Researcher: An arginine on a loop stands out from this mostly helical site on a Streptomyces DUF2267 domain-containing protein. The binder is a nanobody, numbered sequentially rather than by an antibody scheme.

Target: MTYGTFLSEVRDRGNYPDRGEAVRVSEAVMTLLGARLQPASARHLASQLPERMAGTVTHDGRGATTWSEGEFVERVRQATGAENTGVARRHAEAVCQTICDQVSGGERNKLLSQLPSGYAPLFGHPELH

Starting nanobody: EVQLVESGGGVVQPGGSLRLSCAASGFYFGVSNMSWVRQAPGKGPEWVSSINWLDGDTLYADSVKGRFTISRDNSKNTLYLQMNSLRPEDTALYYCARDLSLFDDDPLYYSSQGTLVTVSS

Backbone model:
Amino acid sequence: MTYGTFLSEVRDRGNYPDRGEAVRVSEAVMTLLGARLQPASARHLASQLPERMAGTVTHDGRGATTWSEGEFVERVRQATGAENTGVARRHAEAVCQTICDQVSGGERNKLLSQLPSGYAPLFGHPELH
Amino acid sequence: EVQLVESGGGVVQPGGSLRLSCAASGFYFGVSNMSWVRQAPGKGPEWVSSINWLDGDTLYADSVKGRFTISRDNSKNTLYLQMNSLRPEDTALYYCARDLSLFDDDPLYYSSQGTLVTVSS
């Protein structure tokens, strides 16, 4: 999936009025997700994303945060200025589900195994087959 | 579009203090690493200080440690530099900068003029 196709999918899933908002939302959610992952896992995820976005999920070697799903969504709300946590959750879902379309089933399973179970709905729940 | 607008510069006596501000827009400030860079007359750019978005950890050039304090207010999308015990060698044009490690697509100090600090006896 190309950078442009990734953003088009985020725009469609989030129903955003323009590409600029899809970019900003993708930056915020991917930065926060990368911070929630161990550095090695973030680098592995980055290797399956469009090259232009790979740096967004990797970080400077700081250890992973311990955010619950609720804390993660609240940080998305703060970063994006979303009106409420419902809007912020939709931002997170638009980006996380686009990531799932990009990465292999094996990478998706690795991501979900490292996160608390409450994160699974953000990625479209494994049973959506 | 990304915009960074610096303010708070001026003329001050040696030993004086100034507080610089940088208003940011066009990107999500709260998930961006930010830096101050200065350029003295006739010299190249010199990194001054940085602040990490995740944990607020700060770094300083040796020349300013103990005198300058970087901080941020994410609710106002504003970066600050508190400069104390100013010296003539701190005279420079000061710029704020977005850390480019977050995105690899465009390393812009967009349309920023900086803010001039002059320390004169």
């Amino acid at each position: 999936m190309t950078y442009g196709t990734f953003l088009s999918e985020v725009r469609d899933r989030g129903n955003y009025p323009d590409r600029g908002e899809a970019v900003r939302v993708s930056e915020a959610v991917m930065t926060l997700l990368g911070a929630r992952l161990q550095p090695a896992s973030a680098r592995h995820l980055a290797s399956q994303l469009p090259e232009r976005m790979a740096g967004t999920v990797t970080h400077d070697g700081r250890g992973a945060t311990t955010w619950s799903e609720g804390e993660f969504v609240e940080r998305v709300r703060q970063a994006t200025g979303a009106e409420n946590t419902g809007v912020a959750r939709r931002h997170a879902e638009a980006v996380c589900q686009t990531i799932c379309d990009q990465v292999s089933g094996g990478e998706r399973n690795k991501l979900l195994s490292q996160l608390p179970s409450g994160y699974a709905p953000l990625f479209g729940h494994p049973e959506l087959h | 579009e990304v915009q960074l607008v610096e303010s708070g510069g001026g003329v001050v006596q040696p030993g004086g203090s100034l507080r610089l501000s940088c208003a940011a827009s066009g990107f999500y400030f709260g998930v961006s690493n930010m830096s101050w860079v200065r350029q003295a007359p006739g010299k190249g750019p010199e990194w001054v200080s940085s602040i990490n978005w995740l944990d607020g950890d700060t770094l300083y050039a040796d020349s300013v440690k103990g005198r300058f304090t970087i901080s941020r207010d994410n609710s106002k999308n504003t970066l600050y530099l508190q400069m104390n015990s100013l010296r003539p060698e701190d005279t420079a044009l000061y710029y704020c900068a977005r850390d480019l490690s977050l995105f690899d697509d465009d390393p812009l100090y967009y349309s920023s003029q900086g803010t001039l600090v002059t320390v004169s006896s």

Modeller: That is target R62, which forms a salt bridge with binder D55. Every structure and binding outcome here is computed, and none is measured.

Researcher: Binder D57 grazes target R62, and binder F103 rests on target T56. Is the D57->K/F103->L variant a tighter or a looser binder?

Modeller: Looser, by prediction, so the start remains our reference, the best design so far. No reliable pose emerges. Lysine may repel the arginine, or leucine may fill less space than the ring.

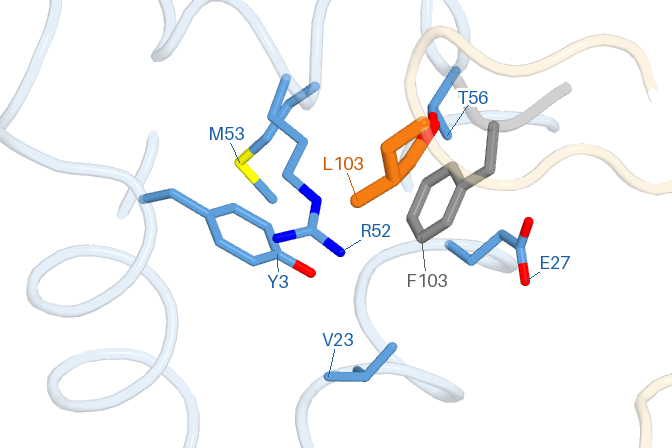
F103->L near target Y3, M53 and T56, with the old side chain gray, the new one orange and target residues blue. Throughout, dashed lines are the polar contacts of just the one model drawn; only those that persist from model to model count as bonds in the text.

Researcher: Binder G26 and D105 skim target R24 and R52, respectively. Does G26->R/D105->E weaken or strengthen binding?

Modeller: Neither; predicted binding is steady, and the reference stays. The new arginine still only skims target R24, and the glutamate finds no lasting partner, suggesting both positions are peripheral.

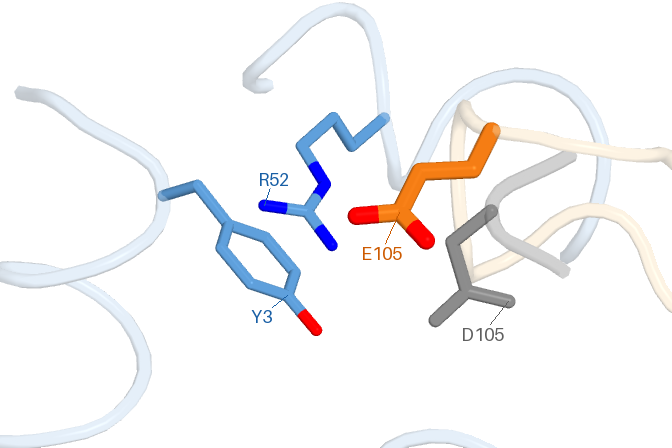
D105->E with target Y3 and R52.

Researcher: Binder N52 hydrogen-bonds to target D60 and lies against R62, while binder R98 pairs with target E27. What happens with N52->D/R98->Q?

Modeller: Predicted binding decreases sharply, with no dependable pose. Aspartate may repel target D60, and glutamine cannot keep the salt bridge, but their effects can't be separated.

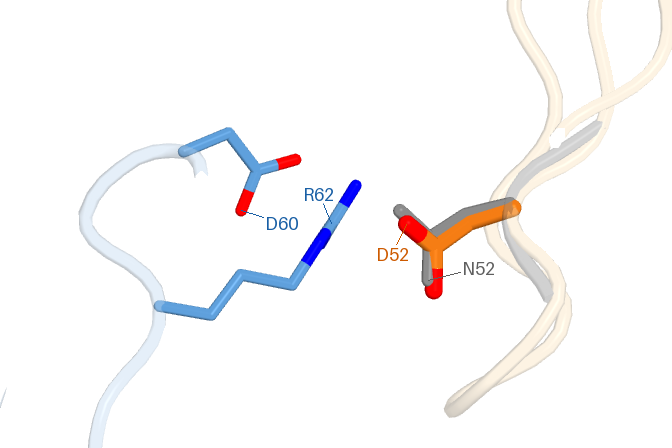
N52->D laid onto the earlier pose, with target D60 and R62.

Researcher: Binder Y28 covers target R24, V25, A28, A79 and T80. Binder V31 meets target A28, T31 and L32, and binder D105 brushes target R52. Is Y28->H/V31->K/D105->R tighter or looser?

Modeller: Much looser in the prediction, and its placement is uncertain. Putting lysine's charge against a largely nonpolar helix face is one plausible cost.

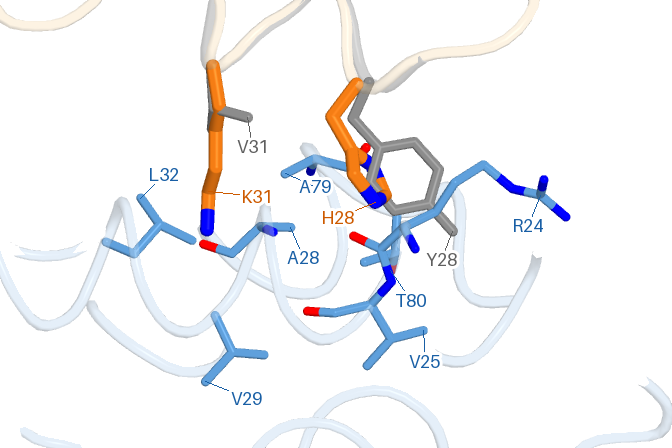
Y28->H/V31->K laid onto the earlier pose, near target A28, L32 and A79.

Researcher: Does D55->K alone, replacing the binder's salt-bridge partner for target R62, weaken or strengthen binding?

Modeller: It weakens modelled binding and leaves no trustworthy pose. An attraction between opposite charges probably becomes a repulsion.

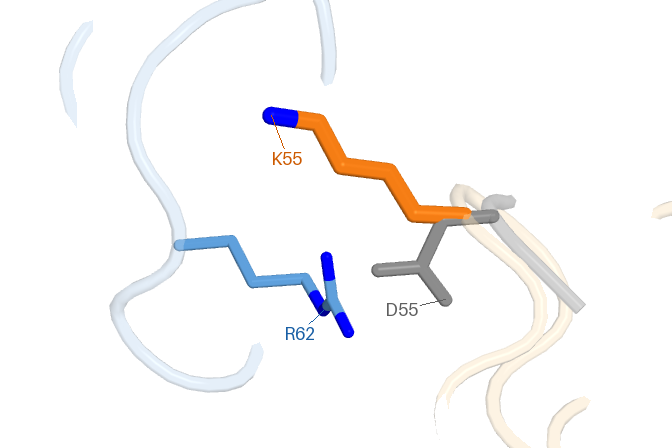
D55->K beside target R62.

Researcher: Binder G30 has no stable contact, V31 sits on target A28, T31 and L32, and binder D105 grazes target R52. What happens with G30->Y/V31->I/D105->G?

Modeller: Predicted binding increases, and this becomes the reference. The tyrosine lies against target Q78 and A79, hydrogen-bonding to Q78. The isoleucine adds target E27 to valine's contacts, and the glycine has no steady partner. Reaching more of the target's surface may explain the gain, though no mutation is isolated.

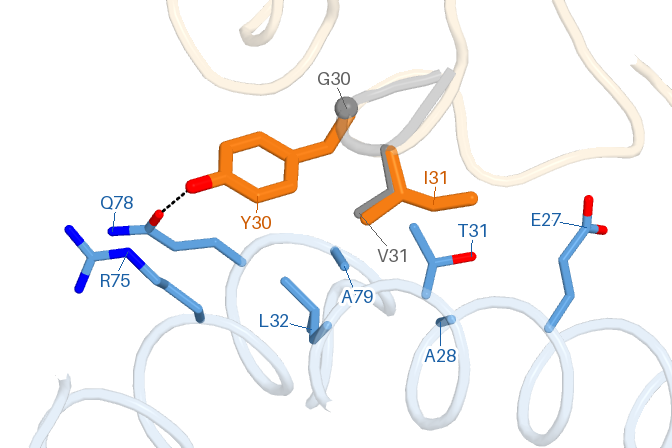
G30->Y/V31->I with target E27, T31, L32, Q78 and A79.

Researcher: Binder Y28 now touches target R24, A28, A79 and T80, and binder D55 still pairs with target R62. Is Y28->W/D55->E tighter or looser?

Modeller: Looser, as computed, without a clear binding geometry. Both mutations keep the general chemistry but add size, so either may fit poorly.

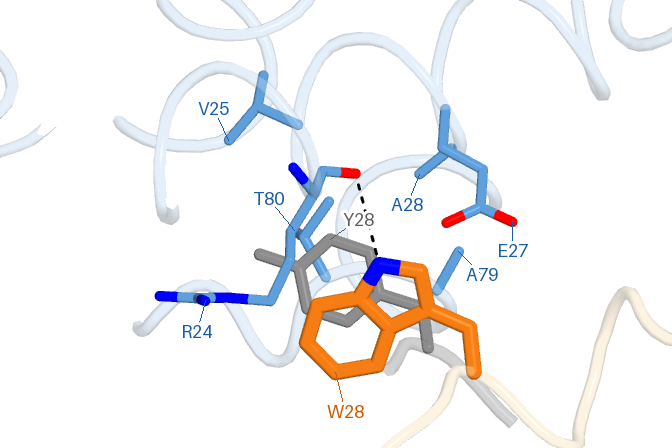
Y28->W among target R24, A28, A79 and T80.

Researcher: Binder D104 only just reaches target R52. Does D104->E weaken or strengthen binding?

Modeller: Neither; expected affinity is about the same, so the reference keeps aspartate. The glutamate makes no persistent contact, and preserving charge at the rim probably changes little.

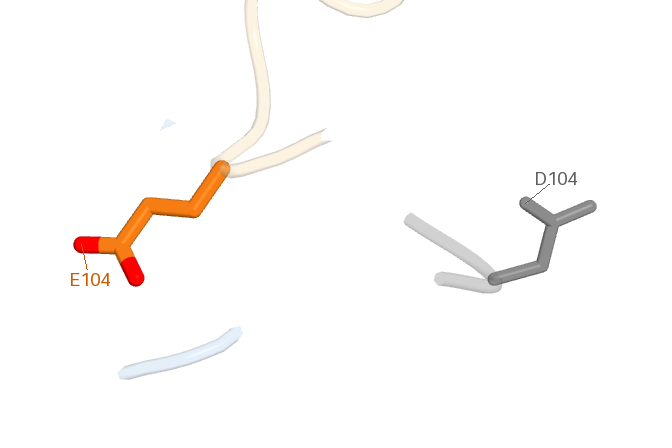
D104->E with the old binder laid onto the new pose and no target residue close enough to draw.

Researcher: Binder Y28 has those same neighbours, and F103 now nestles among target V23, S26, E27, M30, M53 and T56. What happens with Y28->R/F103->L?

Modeller: Computed binding drops steeply, and no convincing pose remains. Arginine would bring positive charge near target R24, while leucine may underfill the largely hydrophobic pocket around the ring.

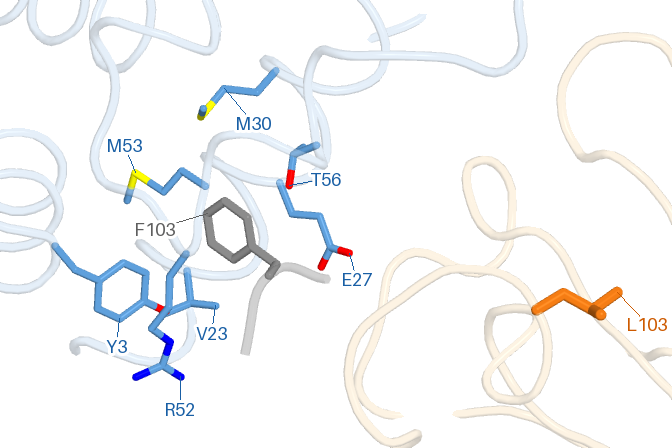
F103->L laid onto the earlier pose, among target V23, M30, M53 and T56.

Researcher: Binder L102 leans on target G55. Is L102->S tighter or looser?

Modeller: Tighter, by prediction, and it is carried forward. The serine only brushes target E27 and T56, but binder F103 gains a backbone hydrogen bond to target E27, while binder I31 loses contact with that glutamate. A smaller side chain may let the binder's loop settle better.

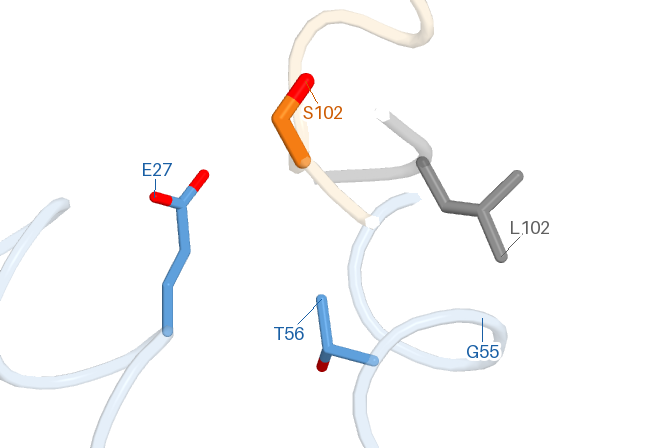
L102->S with target E27, G55 and T56.

Researcher: Binder I31 contacts target A28, T31 and L32, and binder D55 bridges to target R62. Does I31->V/D55->N weaken or strengthen binding?

Modeller: It weakens predicted binding. Valine keeps the same partners, but the new asparagine hardly reaches target R62, and binder N52 loses its packing there too. The missing salt bridge seems the likelier cause.

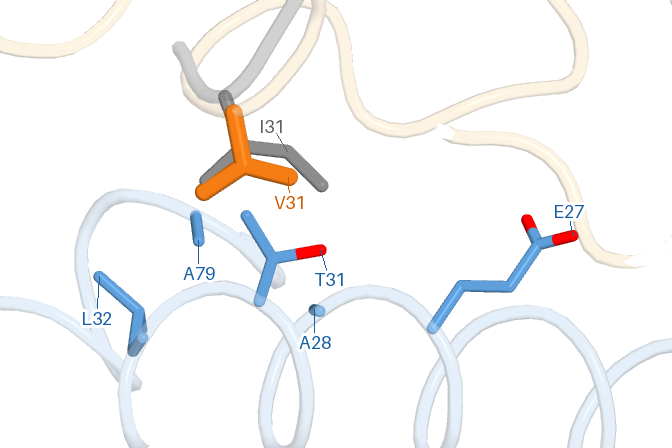
I31->V near target A28, T31 and L32.

Researcher: Binder Y28 rests on target R24, A28, A79 and T80. Binder Y30 lies along target R75, Q78 and A79, hydrogen-bonding to Q78. What happens with Y28->D/Y30->V?

Modeller: Modelled binding decreases greatly, with no settled pose. Aspartate puts a charge beside the target's alanines, and valine lacks tyrosine's reach and hydroxyl. Either could matter.

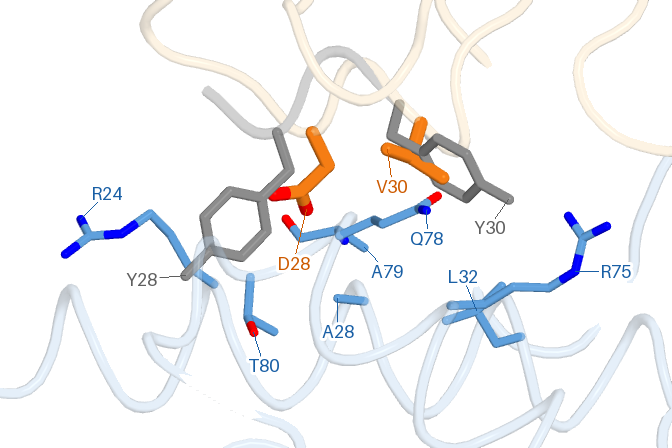
Y28->D/Y30->V with target R24, A28, R75, Q78 and A79.

Researcher: With binder Y28 on that same patch and I31 on target A28, T31 and L32, is Y28->P/I31->V tighter or looser?

Modeller: Tighter in the prediction, making it the reference. Proline sits against target E27 and A28, valine against target T31 and L32, and binder Y30 loses its hydrogen bond to target Q78. The contacts don't explain the gain, though proline might stiffen the loop in a useful shape.

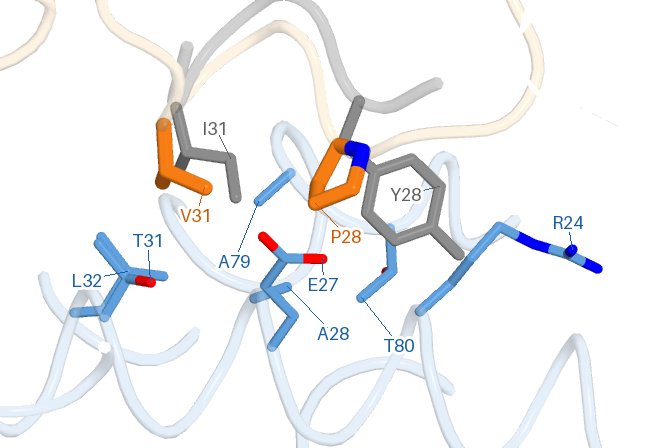
Y28->P/I31->V with target E27, A28, T31 and L32.

Researcher: Binder V31 touches target T31 and L32, and binder D55 and D57 now both form salt bridges with target R62. Does V31->T/D55->E/D57->E weaken or strengthen binding?

Modeller: It greatly weakens computed binding. Threonine keeps valine's contacts, but binder E55 merely grazes target G61 and R62, and binder E57 has no steady partner. Binder N52 stops packing against the arginine, while binder P28 picks up target A79. The longer acids seem to misplace their charges, and threonine's polarity may add a cost.

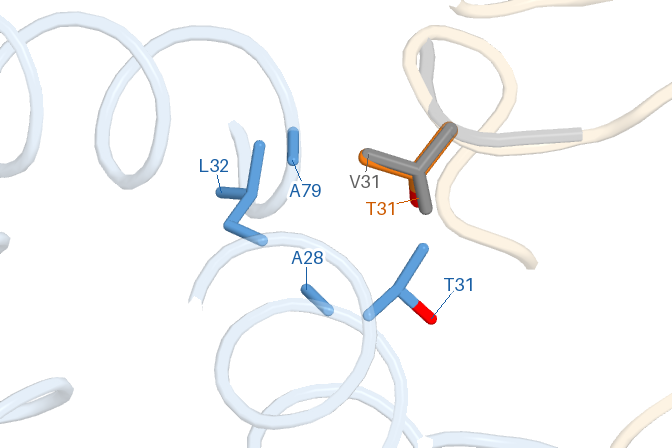
V31->T near target A28, T31, L32 and A79.

Researcher: Binder Y30 meets target R75, Q78 and A79, hydrogen-bonding to R75. Binder L54 rests on target T65 and W67. Binder F103 contacts target Y3, V23, S26, E27, M53 and T56, with a backbone hydrogen bond to T56. What happens with Y30->M/L54->Y/F103->E?

Modeller: Predicted binding falls sharply. Methionine keeps only target Q78 and A79. The new tyrosine touches target A35 and T65 and hydrogen-bonds to the backbone of G63, but leaves W67. Glutamate holds no stable contact, and binder N52 loses its packing on target R62. Emptying the hydrophobic pocket probably hurts, although all three mutations may contribute.

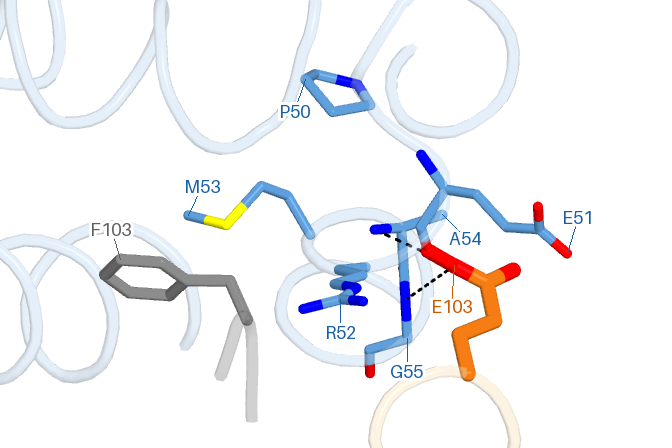
F103->E with the old binder laid onto the new pose, near target E51, R52 and M53.

Researcher: Binder F27 skims target R24, binder V31 meets target T31 and L32, and binder F103 fills its pocket. Is F27->L/V31->L/F103->Y tighter or looser?

Modeller: Far looser, as modelled, and it can't be placed reliably. The pocket may not accommodate a hydroxyl, or leucine may fit the helix poorly, but the cause is unresolved.

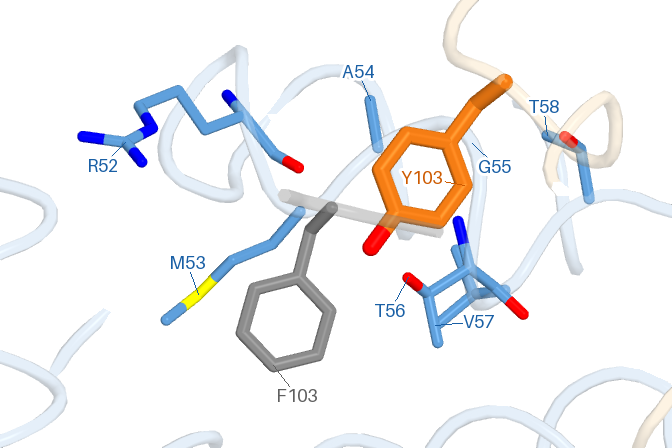
F103->Y laid onto the earlier pose, near target M53, G55 and T56.

Researcher: Binder L100 has no regular partner, and D104 lightly touches target Y3 and R52. Does L100->K/D104->E weaken or strengthen binding?

Modeller: It strengthens predicted binding, and both mutations are kept. Contacts at both positions are unchanged, so they offer no explanation. D104->E alone is neutral in an earlier reference, which hints at the lysine or the combination without settling it.

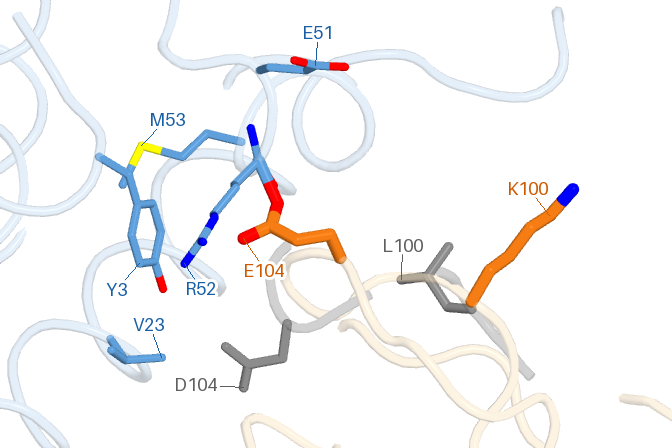
L100->K/D104->E with target Y3, E51 and R52.

Researcher: Which design is best overall?

Modeller: That variant, which differs from the start by Y28->P/G30->Y/L100->K/L102->S/D104->E/D105->G. It is predicted to bind far better, with moderate confidence in the interface.

Final nanobody: EVQLVESGGGVVQPGGSLRLSCAASGFPFYVSNMSWVRQAPGKGPEWVSSINWLDGDTLYADSVKGRFTISRDNSKNTLYLQMNSLRPEDTALYYCARDKSSFEGDPLYYSSQGTLVTVSS

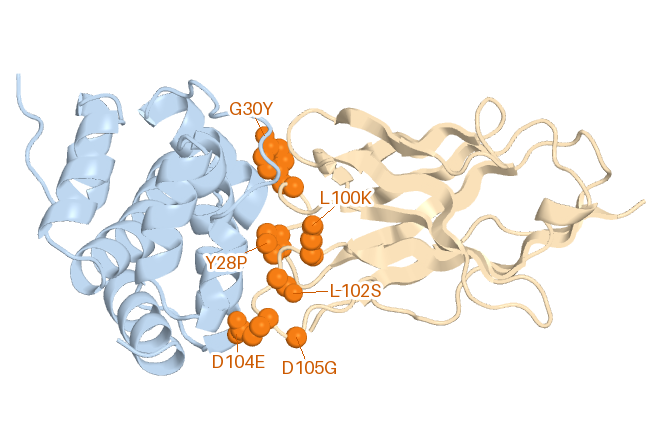
The whole final complex, with the target pale blue, the binder pale orange and side chains that differ from the start as orange spheres.

Researcher: What does this target want from a binder?

Modeller: The predictions favor short polar side chains around target R62: binder D55 and D57 for salt bridges, and N52 for a hydrogen bond. They favor phenylalanine at binder 103, in the pocket lined by target V23, M30 and M53, with a small serine beside it at 102 and binder R98 pairing with target E27.

Along the helices, they favor binder P28 against target A28, a compact hydrophobe at binder 31 against target T31 and L32, and binder Y30 reaching target R75, Q78 and A79. Binder W53, which no variant changes, joins L54 in covering target W67.

They argue against reversing the charge at binder 55. Variants that neutralize or lengthen that acid, put charge at binder 28 or 31, or replace F103 also fare worse, though those warnings rest on combined mutations.